Designing a minibinder against an actinomycete HD domain-containing protein

The binder covered a largely helical surface on an HD domain-containing protein from Actinomycetes. Hydrophobic side chains ran across this surface, with arginines, histidines and acidic residues around them.

Target sequence: MDFPAYLATMPMHAITEIHGEPGLLERFRLEIRAFDAVARERLTEALDLAAELHREDRRVREPYLNHLLRVAIRMMHHYQVRDVDVIVAGLLHDAVEDHPVELAGPDTPGDPTRAALAALTARFGPRVSRLVGAVT

Starting binder, 91 residues: MESLKEKVKKIYERLKKNGLIDPFSDKLFKNALESGDDEILAFALALFFAHYAADVENADEYADKHFKALKDDLSEEIIVELKKLEIEDYR

This is the structural model for those sequences.
């Protein structure tokens, strides 16, 4: 059994315990193979942004990104979400709450939350920004 | 037929009454209900279950079962099963 097929059989907590973030990343990559190339690129861009923004964020025993990976994988695998904007919003659901200044750009004038949502609109469109804004 | 907002409000109130709402989930449901937007309401349900179950050891099995049931109705059986979930401290 190759490594991607092996990961597809594992519970999320077992992947985390045995393989850590690299295992969750590979499991995410397996999941997005169900999407076309444009959608995969968009999902990867959202993941990369989340990884950058949360790079120093931690939960008690793990990097914060592991939580976001498990959220996105669960949406795609367990709940069969195929709406790319919804999955992107899931990956970025704390981006505006936790890192609005970095997301907006540090010299952007005005309210940091509003500026960060505008940055999401520019990057992922108004629907992603509206979904993330609703949970901020 | 009941609107999605009315259904989500009932789900939220039942979860809250049964002690299944933390501060994140409380904000999530309140914001979605204030919006009244079906798309935001549906997102809030999906995110709640993905977020709630993300760190629970046996959540994959329970989350699948409960999310499918919640698309249609939040029953007393589902509430009892949700209370049995143990969340490992990954915070």
């Amino acid at each position: 059994m190759d490594f991607p097929a092996y990961l597809a059989t594992m519970p999320m907590h077992a992947i985390t315990e045995i393989h850590g973030e690299p295992g969750l990343l590979e499991r995410f990559r397996l999941e997005i193979r169900a999407f076309d190339a444009v959608a995969r690129e968009r999902l990867t861009e959202a993941l990369d942004l989340a990884a950058e923004l949360h790079r120093e964020d931690r939960r008690v025993r793990e990097p914060y990104l592991n939580h976001l990976l498990r959220v996105a994988i669960r949406m795609m695998h367990h709940y069969q979400v195929r709406d790319v904007d919804v999955i992107v919003a899931g990956l970025l659901h704390d981006a505006v709450e936790d890192h609005p200044v970095e997301l907006a750009g540090p010299d952007t004038p005005g309210d940091p939350t509003r500026a960060a949502l505008a940055a999401l609109t520019a990057r992922f469109g108004p629907r992603v920004s509206r979904l993330v804004g609703a949970v901020t | 037929m009941e609107s999605l907002k009315e259904k989500v409000k009932k789900i939220y109130e039942r979860l809250k009454k049964n002690g299944l709402i933390d501060p994140f989930s409380d904000k999530l449901f309140k914001n979605a209900l204030e919006s009244g937007d079906d798309e935001i309401l549906a997102f809030a349900l999906a995110l709640f279950f993905a977020h709630y179950a993300a760190d629970v050891e046996n959540a994959d099995e329970y989350a699948d079962k409960h999310f499918k049931a919640l698309k249609d109705d939040l029953s007393e059986e589902i509430i009892v099963e949700l209370k049995k979930l143990e969340i490992e401290d990954y915070r």

All structures and outcomes here were predicted by a model, and none was checked by experiment. Each step made a few swaps in the reference, the best binder up to that point, and was judged against it.

Step 1 was N31Q/F43I/F49Q. Binder Asn31 had hydrogen-bonded to the backbone of target Ala134, Phe43 had nestled among target Val86, Ala89, Leu131 and Val135, and Phe49 had rested on target Tyr79, also bonding to it through the backbone. The variant's predicted grip was far looser, and the starting design remained the reference. The model could not place the variant reliably. Losing aromatic bulk at the interface was a plausible cause, though no swap could be singled out.

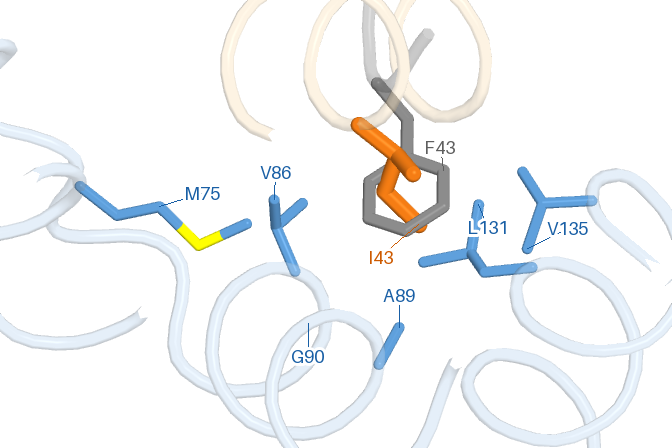
F43I near target Val86, Ala89, Leu131 and Val135, with the old side chain gray, the new one orange and target residues blue. Each close-up shows one of several predicted models, with close polar atoms joined by dashes; the text follows the consensus of the predictions, so the two can differ.

Step 2 was L28K/A63M/D64N. Binder Leu28 had leaned on target Val135 and Ala63 on target Tyr79, while Asp64 had grazed target His78. Our model suggested that the swaps hindered recognition, and they were dropped. Lys28 kept Val135, bonded to its backbone and formed salt bridges with target Asp94 and Glu97, but Met63 only brushed Tyr79 and Asn64 had no lasting partner. The binder shifted, losing its Phe24 contact with target His93 and its Asn31 hydrogen bond, which may have outweighed the new charge pairs.

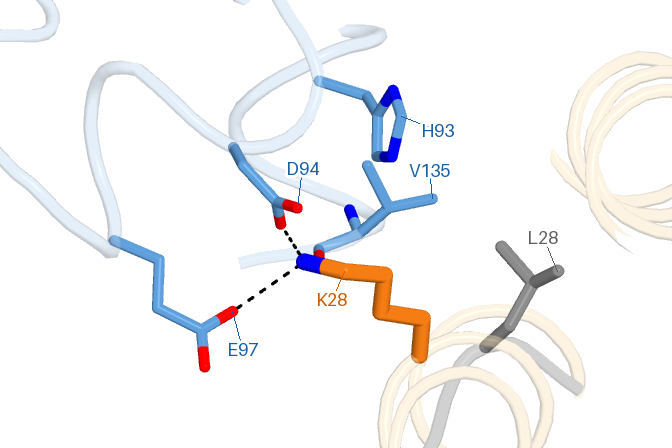
L28K near target Asp94, Glu97 and Val135.

Step 3 was L47Q/A53V/D55E. Binder Leu47 had touched target Met75 and His93, Ala53 had met target Arg74 through contact and a backbone hydrogen bond, and Asp55 had paired with target Arg59 and Arg70. Our model estimated that binding was greatly diminished, so the reference stood. No dependable complex emerged, but a polar amide may have been a poor substitute for leucine beside Met75.

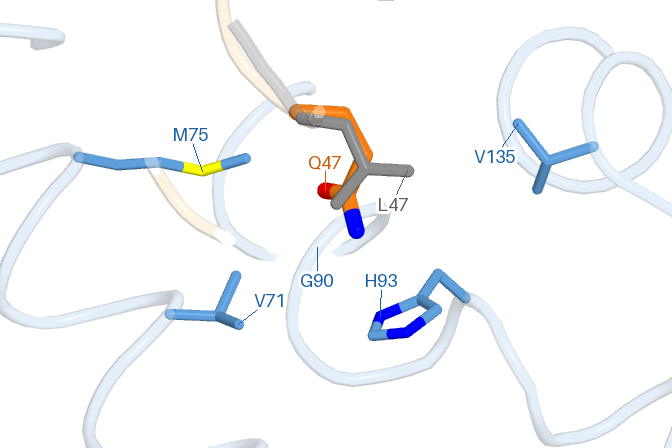
L47Q near target Val71, Met75 and His93.

Step 4 was E39K/A50V. Binder Glu39 had formed salt bridges with target Arg127 and Arg130, despite the like charge of target Asp83 nearby. Ala50 had sat against target Val71 and Met75. With these swaps the complex was expected to be much less stable, and neither was kept. Its arrangement was too uncertain to read. Lysine could have repelled the arginines, or branched valine could have crowded the alanine's site.

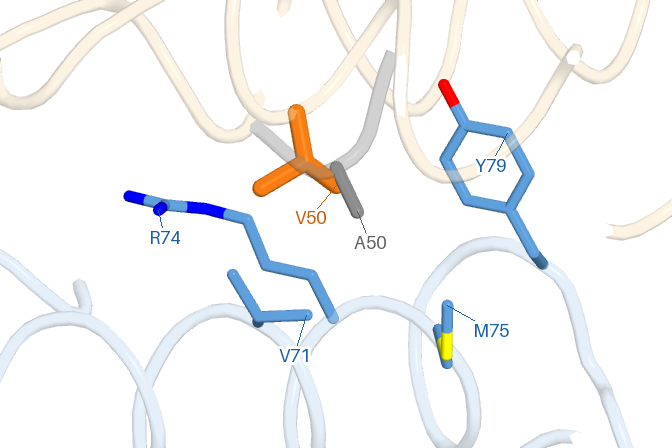
A50V near target Val71, Arg74, Met75 and Tyr79.

Step 5 was F43K/E88H/Y90F. Binder Phe43 had occupied the hydrophobic patch around target Val86 and Leu131, while Glu88 and Tyr90 had skimmed target Arg61 and Arg59, respectively. The modelled grip was far looser, and the variant was discarded. Again the binder had no trustworthy placement. Putting a charge among nonpolar side chains seemed the likeliest cost.

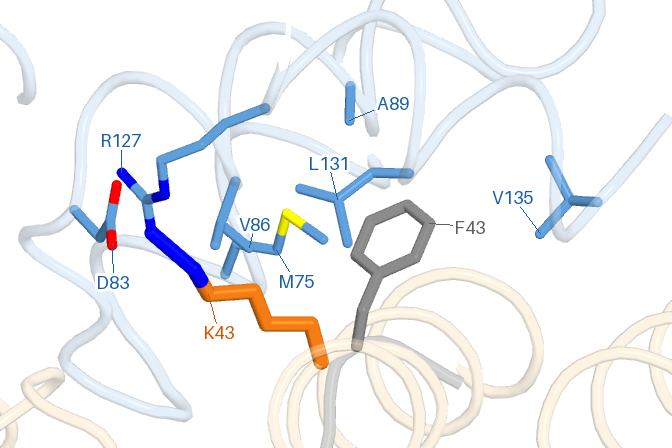
F43K near target Val86, Ala89, Leu131 and Val135.

Step 6 was A46I/H51R. Binder Ala46 had hardly reached target Met75 and Tyr79, and His51 had lain against target His67 and hydrogen-bonded to it. Our model suggested that the pair enhanced recognition, and it became the reference. Ile46 now pressed on Met75, while Arg51 touched and hydrogen-bonded to target His93. Isoleucine probably filled spare hydrophobic space and arginine's length brought a new partner within reach, but their shares of the gain could not be separated.

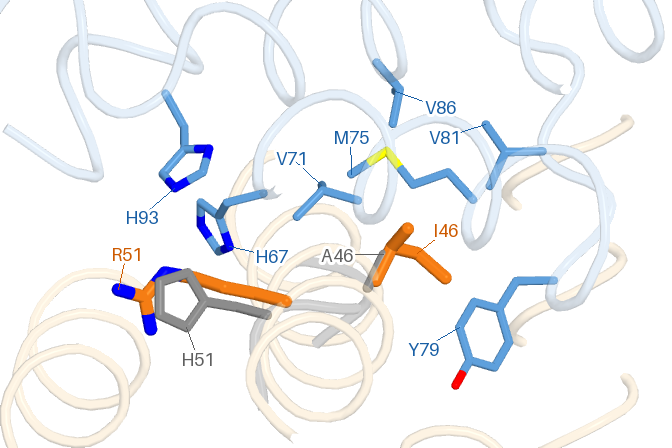
A46I and H51R near target His67, Met75 and His93.

Step 7 was F67M/E86F. Binder Phe67 had rested against target Tyr79, and Glu86 had had no regular partner. Our model estimated that binding hardly changed, and the reference was retained. Met67 still met Tyr79 and Phe86 stayed unengaged, with a few contacts rearranging elsewhere. Position 67 apparently could do its job without a ring.

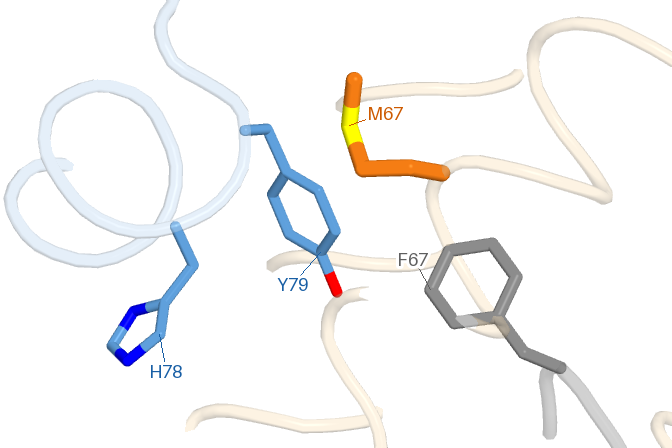
F67M near target His78 and Tyr79, with the old binder overlaid on the new pose.

Step 8 was E39K/I40M/F67Y. Binder Glu39 had paired with target Arg127 and Arg130, Ile40 had touched target Ala134, and Phe67 had touched target Tyr79. The computed complex was much less stable, so the swaps were set aside. Met40 added target Arg130 and Leu131 to its contacts, and Tyr67 kept Tyr79. Lys39 found a salt bridge with target Asp83 but gave up those to the arginines and put a positive charge beside Arg127. This reversal, shared with step 4, was the leading suspect.

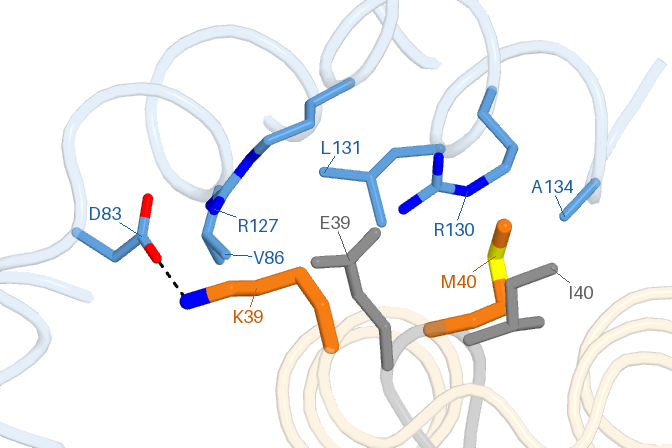
E39K and I40M near target Asp83, Arg127, Arg130 and Ala134.

Step 9 was I46V/A50G. Binder Ile46 had contacted target Met75, and Ala50 had contacted target Met75 and Tyr79. The predicted grip was about as tight as before, leaving the reference in place. Val46 reached both Met75 and target Val81, whereas Gly50 only skirted its neighbors. Either both smaller residues were tolerated or their effects offset each other.

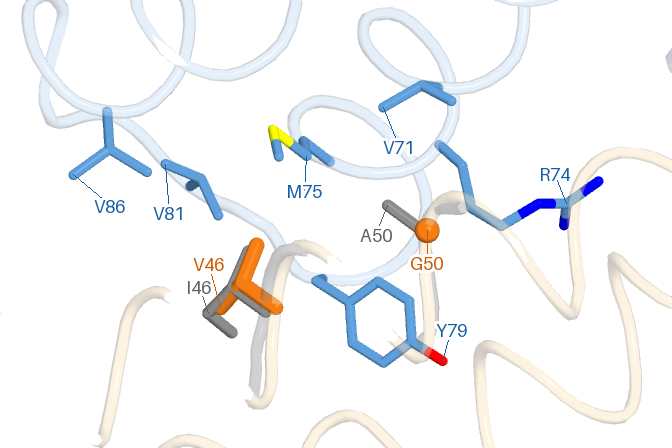
I46V and A50G near target Val71, Met75, Tyr79 and Val81.

Step 10 was F49W/A50M/E86V. Binder Phe49 had lain on target Tyr79 with a backbone hydrogen bond, Ala50 had adjoined target Met75 and Tyr79, and Glu86 had been free. Our model suggested that the swaps severely hindered recognition, and they were rejected. Trp49 still touched and bonded to Tyr79, Val86 stayed free, and Met50 spread across target Val71, Arg74, Met75 and Tyr79. Binder Leu47 traded Met75 for target Val135. The added bulk may have disturbed a close fit, consistent with the results for valine and glycine at position 50.

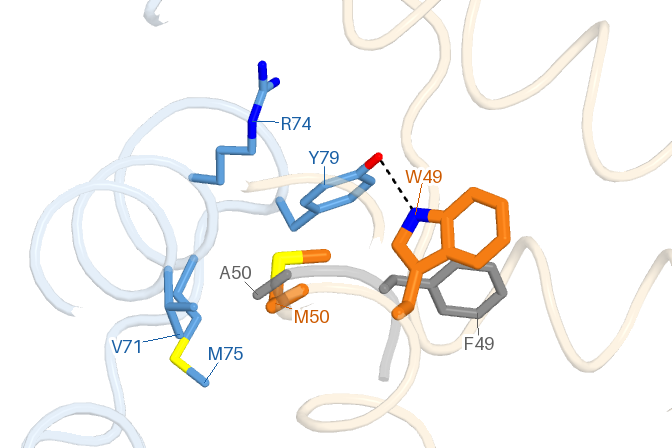
F49W and A50M near target Val71, Arg74, Met75 and Tyr79.

Step 11 was A53Y/E57D/K68R. Binder Ala53 had touched target Arg74, Glu57 had made a backbone hydrogen bond to target His13, and Lys68 had had no stable contact. Our model estimated that the swaps boosted binding, and all three joined A46I/H51R in the new reference. Tyr53 lay against Arg74 with a backbone hydrogen bond, Asp57 rested on His13, and Arg68 remained unpaired. Binder Asn58 picked up a backbone bond to His13, and Asp55 a salt bridge to target Arg70. An aromatic ring can pair well with arginine, and the shorter aspartate may have helped settle the loop, though neither was tested alone.

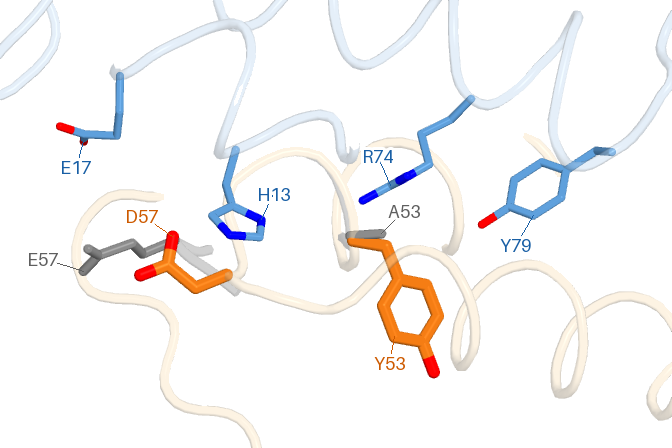
A53Y and E57D near target His13 and Arg74.

Step 12 was E39R/F43Y/L47F. Binder Glu39 had bridged target Arg127 and Arg130, Phe43 had filled its hydrophobic patch, and Leu47 had touched target His93. The complex was expected to be far less stable with these swaps, and none was adopted. Arg39 made no lasting contact, and Tyr43 lost target Ala89 and Val135. Phe47 added target Val71, Met75 and Gly90, but binder Lys27 lost its salt bridge to target Glu97. The missing acid and a hydroxyl in a nonpolar site were both plausible causes.

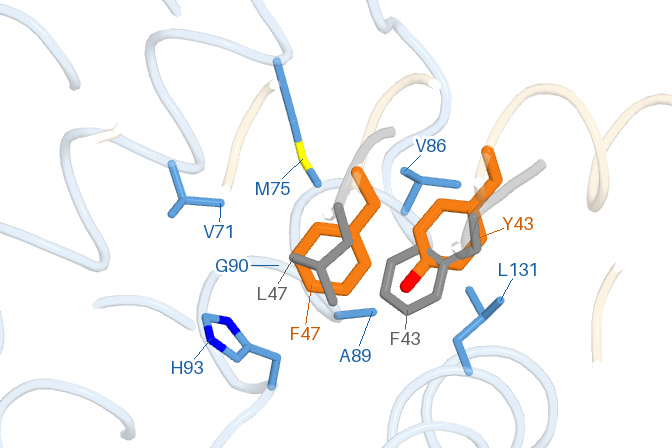
F43Y and L47F near target Met75, Val86, His93 and Leu131.

Step 13 was E39W/I40Y/D57E. Binder Glu39 had paired with target Arg127 and Arg130, Ile40 had met target Ala134, and Asp57 had met target His13. The predicted grip was much looser, and the reference held. Trp39 lay against Arg127 and target Leu131, while Tyr40 and Glu57 kept the old partners. The salt bridges of binder positions 39 and 27 disappeared. Since tryptophan is neutral, this hinted that losing the acid was costly even without charge reversal.

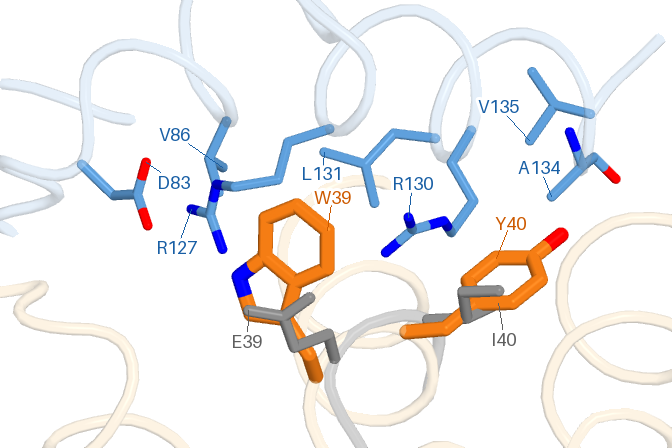
E39W and I40Y near target Arg127, Arg130, Leu131 and Ala134.

Step 14 was F24Y/I46N. Binder Phe24 had leaned on target His93 and Val135, and Ile46 on target Met75 and Val81. Our model suggested that the pair hindered recognition, so it was left out. Both new residues made only glancing contacts, and binder Asn31 lost its bond to target Ala134. Added polarity probably suited these sites poorly, in keeping with nonpolar valine being tolerated at position 46.

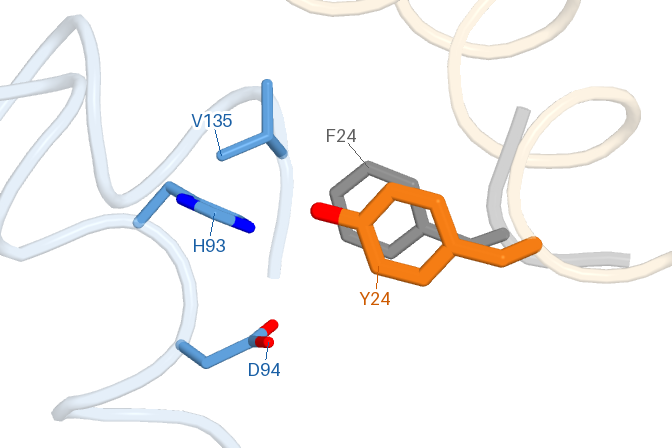
F24Y near target His93, Asp94 and Val135.

Step 15 was D60K/D89E. Binder Asp60 had formed a salt bridge with target Arg74, bonded to the backbone of target Met12 and touched target Pro11 and His78. Asp89 had grazed target Val60. Our model estimated that binding was diminished, and the swaps were not kept. Neither new residue held on to the target, and binder Asn58 lost its backbone bond to target His13. Lysine probably could not replace an acid that both accepted a hydrogen bond and balanced Arg74.

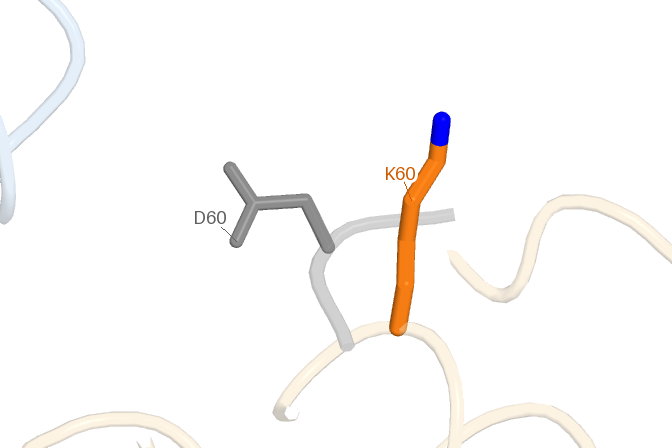
D60K with the old binder overlaid on the new pose and no target residue close enough to draw.

Step 16 was D64S/R91E. Binder Asp64 had brushed target His78, and Arg91 had brushed target Arg59. The modelled complex was about as stable as before, and the reference did not change. Ser64 still skimmed His78, while Glu91 found no consistent partner. Both positions seemed too peripheral to matter much.

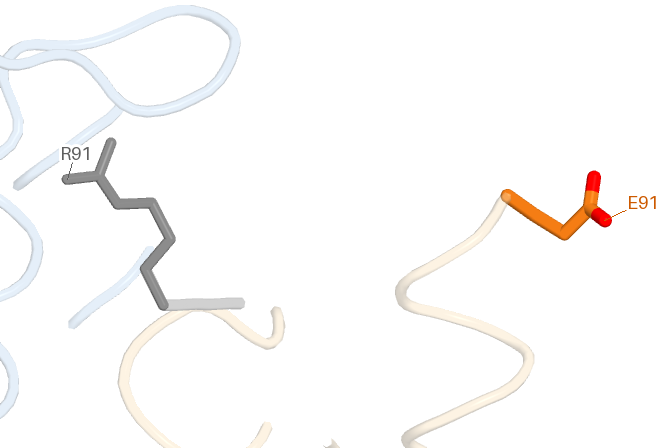
R91E with the old binder overlaid on the new pose and no target residue within drawing range.

Step 17 was I40A/A50R. Binder Ile40 had touched target Ala134, and Ala50 had been tucked among target Val71, Arg74, Met75 and Tyr79. The computed grip was far looser, and the variant was dropped. The model settled on no credible arrangement. A long cation beside Arg74 would fit the pattern of larger residues faring poorly at position 50, although trimming Ile40 may also have hurt.

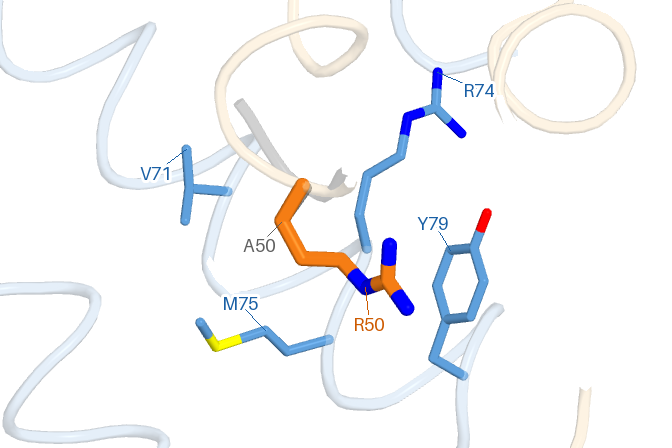
A50R near target Val71, Arg74, Met75 and Tyr79.

Step 18 was L47F/D55E/D89Q. Binder Leu47 had touched target His93, Asp55 had paired with target Arg59 and Arg70 and bonded to target His67, and Asp89 had grazed target Val60. Our model suggested that the swaps hindered recognition, and the reference stayed. Phe47 added target Val71, Met75 and Val135, Glu55 kept the polar links, and Gln89 was unengaged. However, binder Lys27 lost its salt bridge, and Phe49 and Arg51 lost their hydrogen bonds. Lys27 had also let go in step 12, so the bulkier Phe47 may have nudged its surroundings out of place.

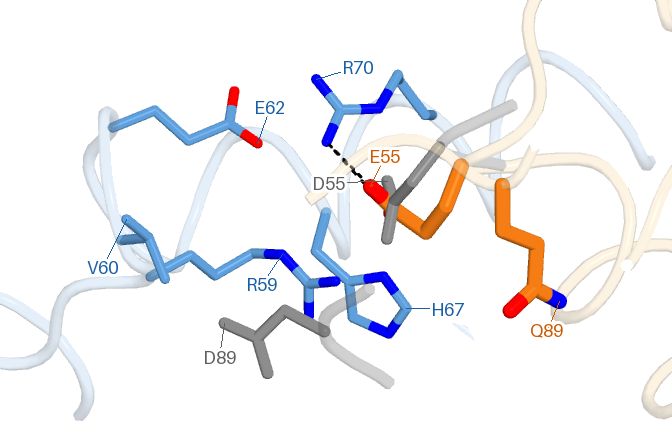
D55E and D89Q near target Arg59, Val60, His67 and Arg70.

The best design overall came from step 11 and carried A46I/H51R/A53Y/E57D/K68R. It was predicted to bind far better than the starting binder, with a confidently modelled interface.

Final binder: MESLKEKVKKIYERLKKNGLIDPFSDKLFKNALESGDDEILAFALILFFARYYADVDNADEYADKHFRALKDDLSEEIIVELKKLEIEDYR

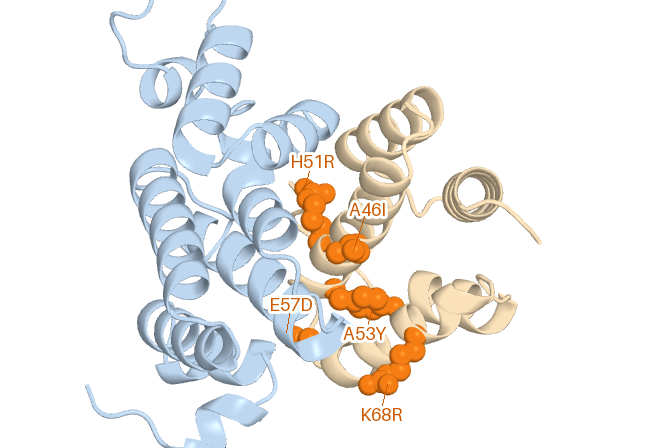
The whole final complex, with the target pale blue, the binder pale orange and side chains that differ from the start as orange spheres.

The predictions favored a close-fitting hydrophobic center, although every lesson came from combined swaps. On the binder, that meant phenylalanine at 43 for the target's Val86/Leu131 patch, isoleucine or valine at 46 for target Met75 and Val81, leucine at 47, and alanine or possibly glycine at 50. Phe24, Leu28 and Ile40 covered the area around target Ala134 and Val135. Phe49 and a hydrophobic residue at 67 flanked target Tyr79.

Around that center, the predictions favored acids facing the target's arginines: binder Glu39 for Arg127 and Arg130, Asp55 for Arg59 and Arg70, and Asp60 for Arg74. The best design also set binder Lys27 against target Glu97, Arg51 against target His93, Tyr53 against target Arg74, and Asp57 and Asn58 against target His13. Binder positions 64, 86 and 91 looked permissive. The models argued against removing the acids at 39 and 60, enlarging 47 or 50, and adding polarity at 24, 43, 46 or 47. Extra contacts at one position were often a poor trade when established ones were lost elsewhere.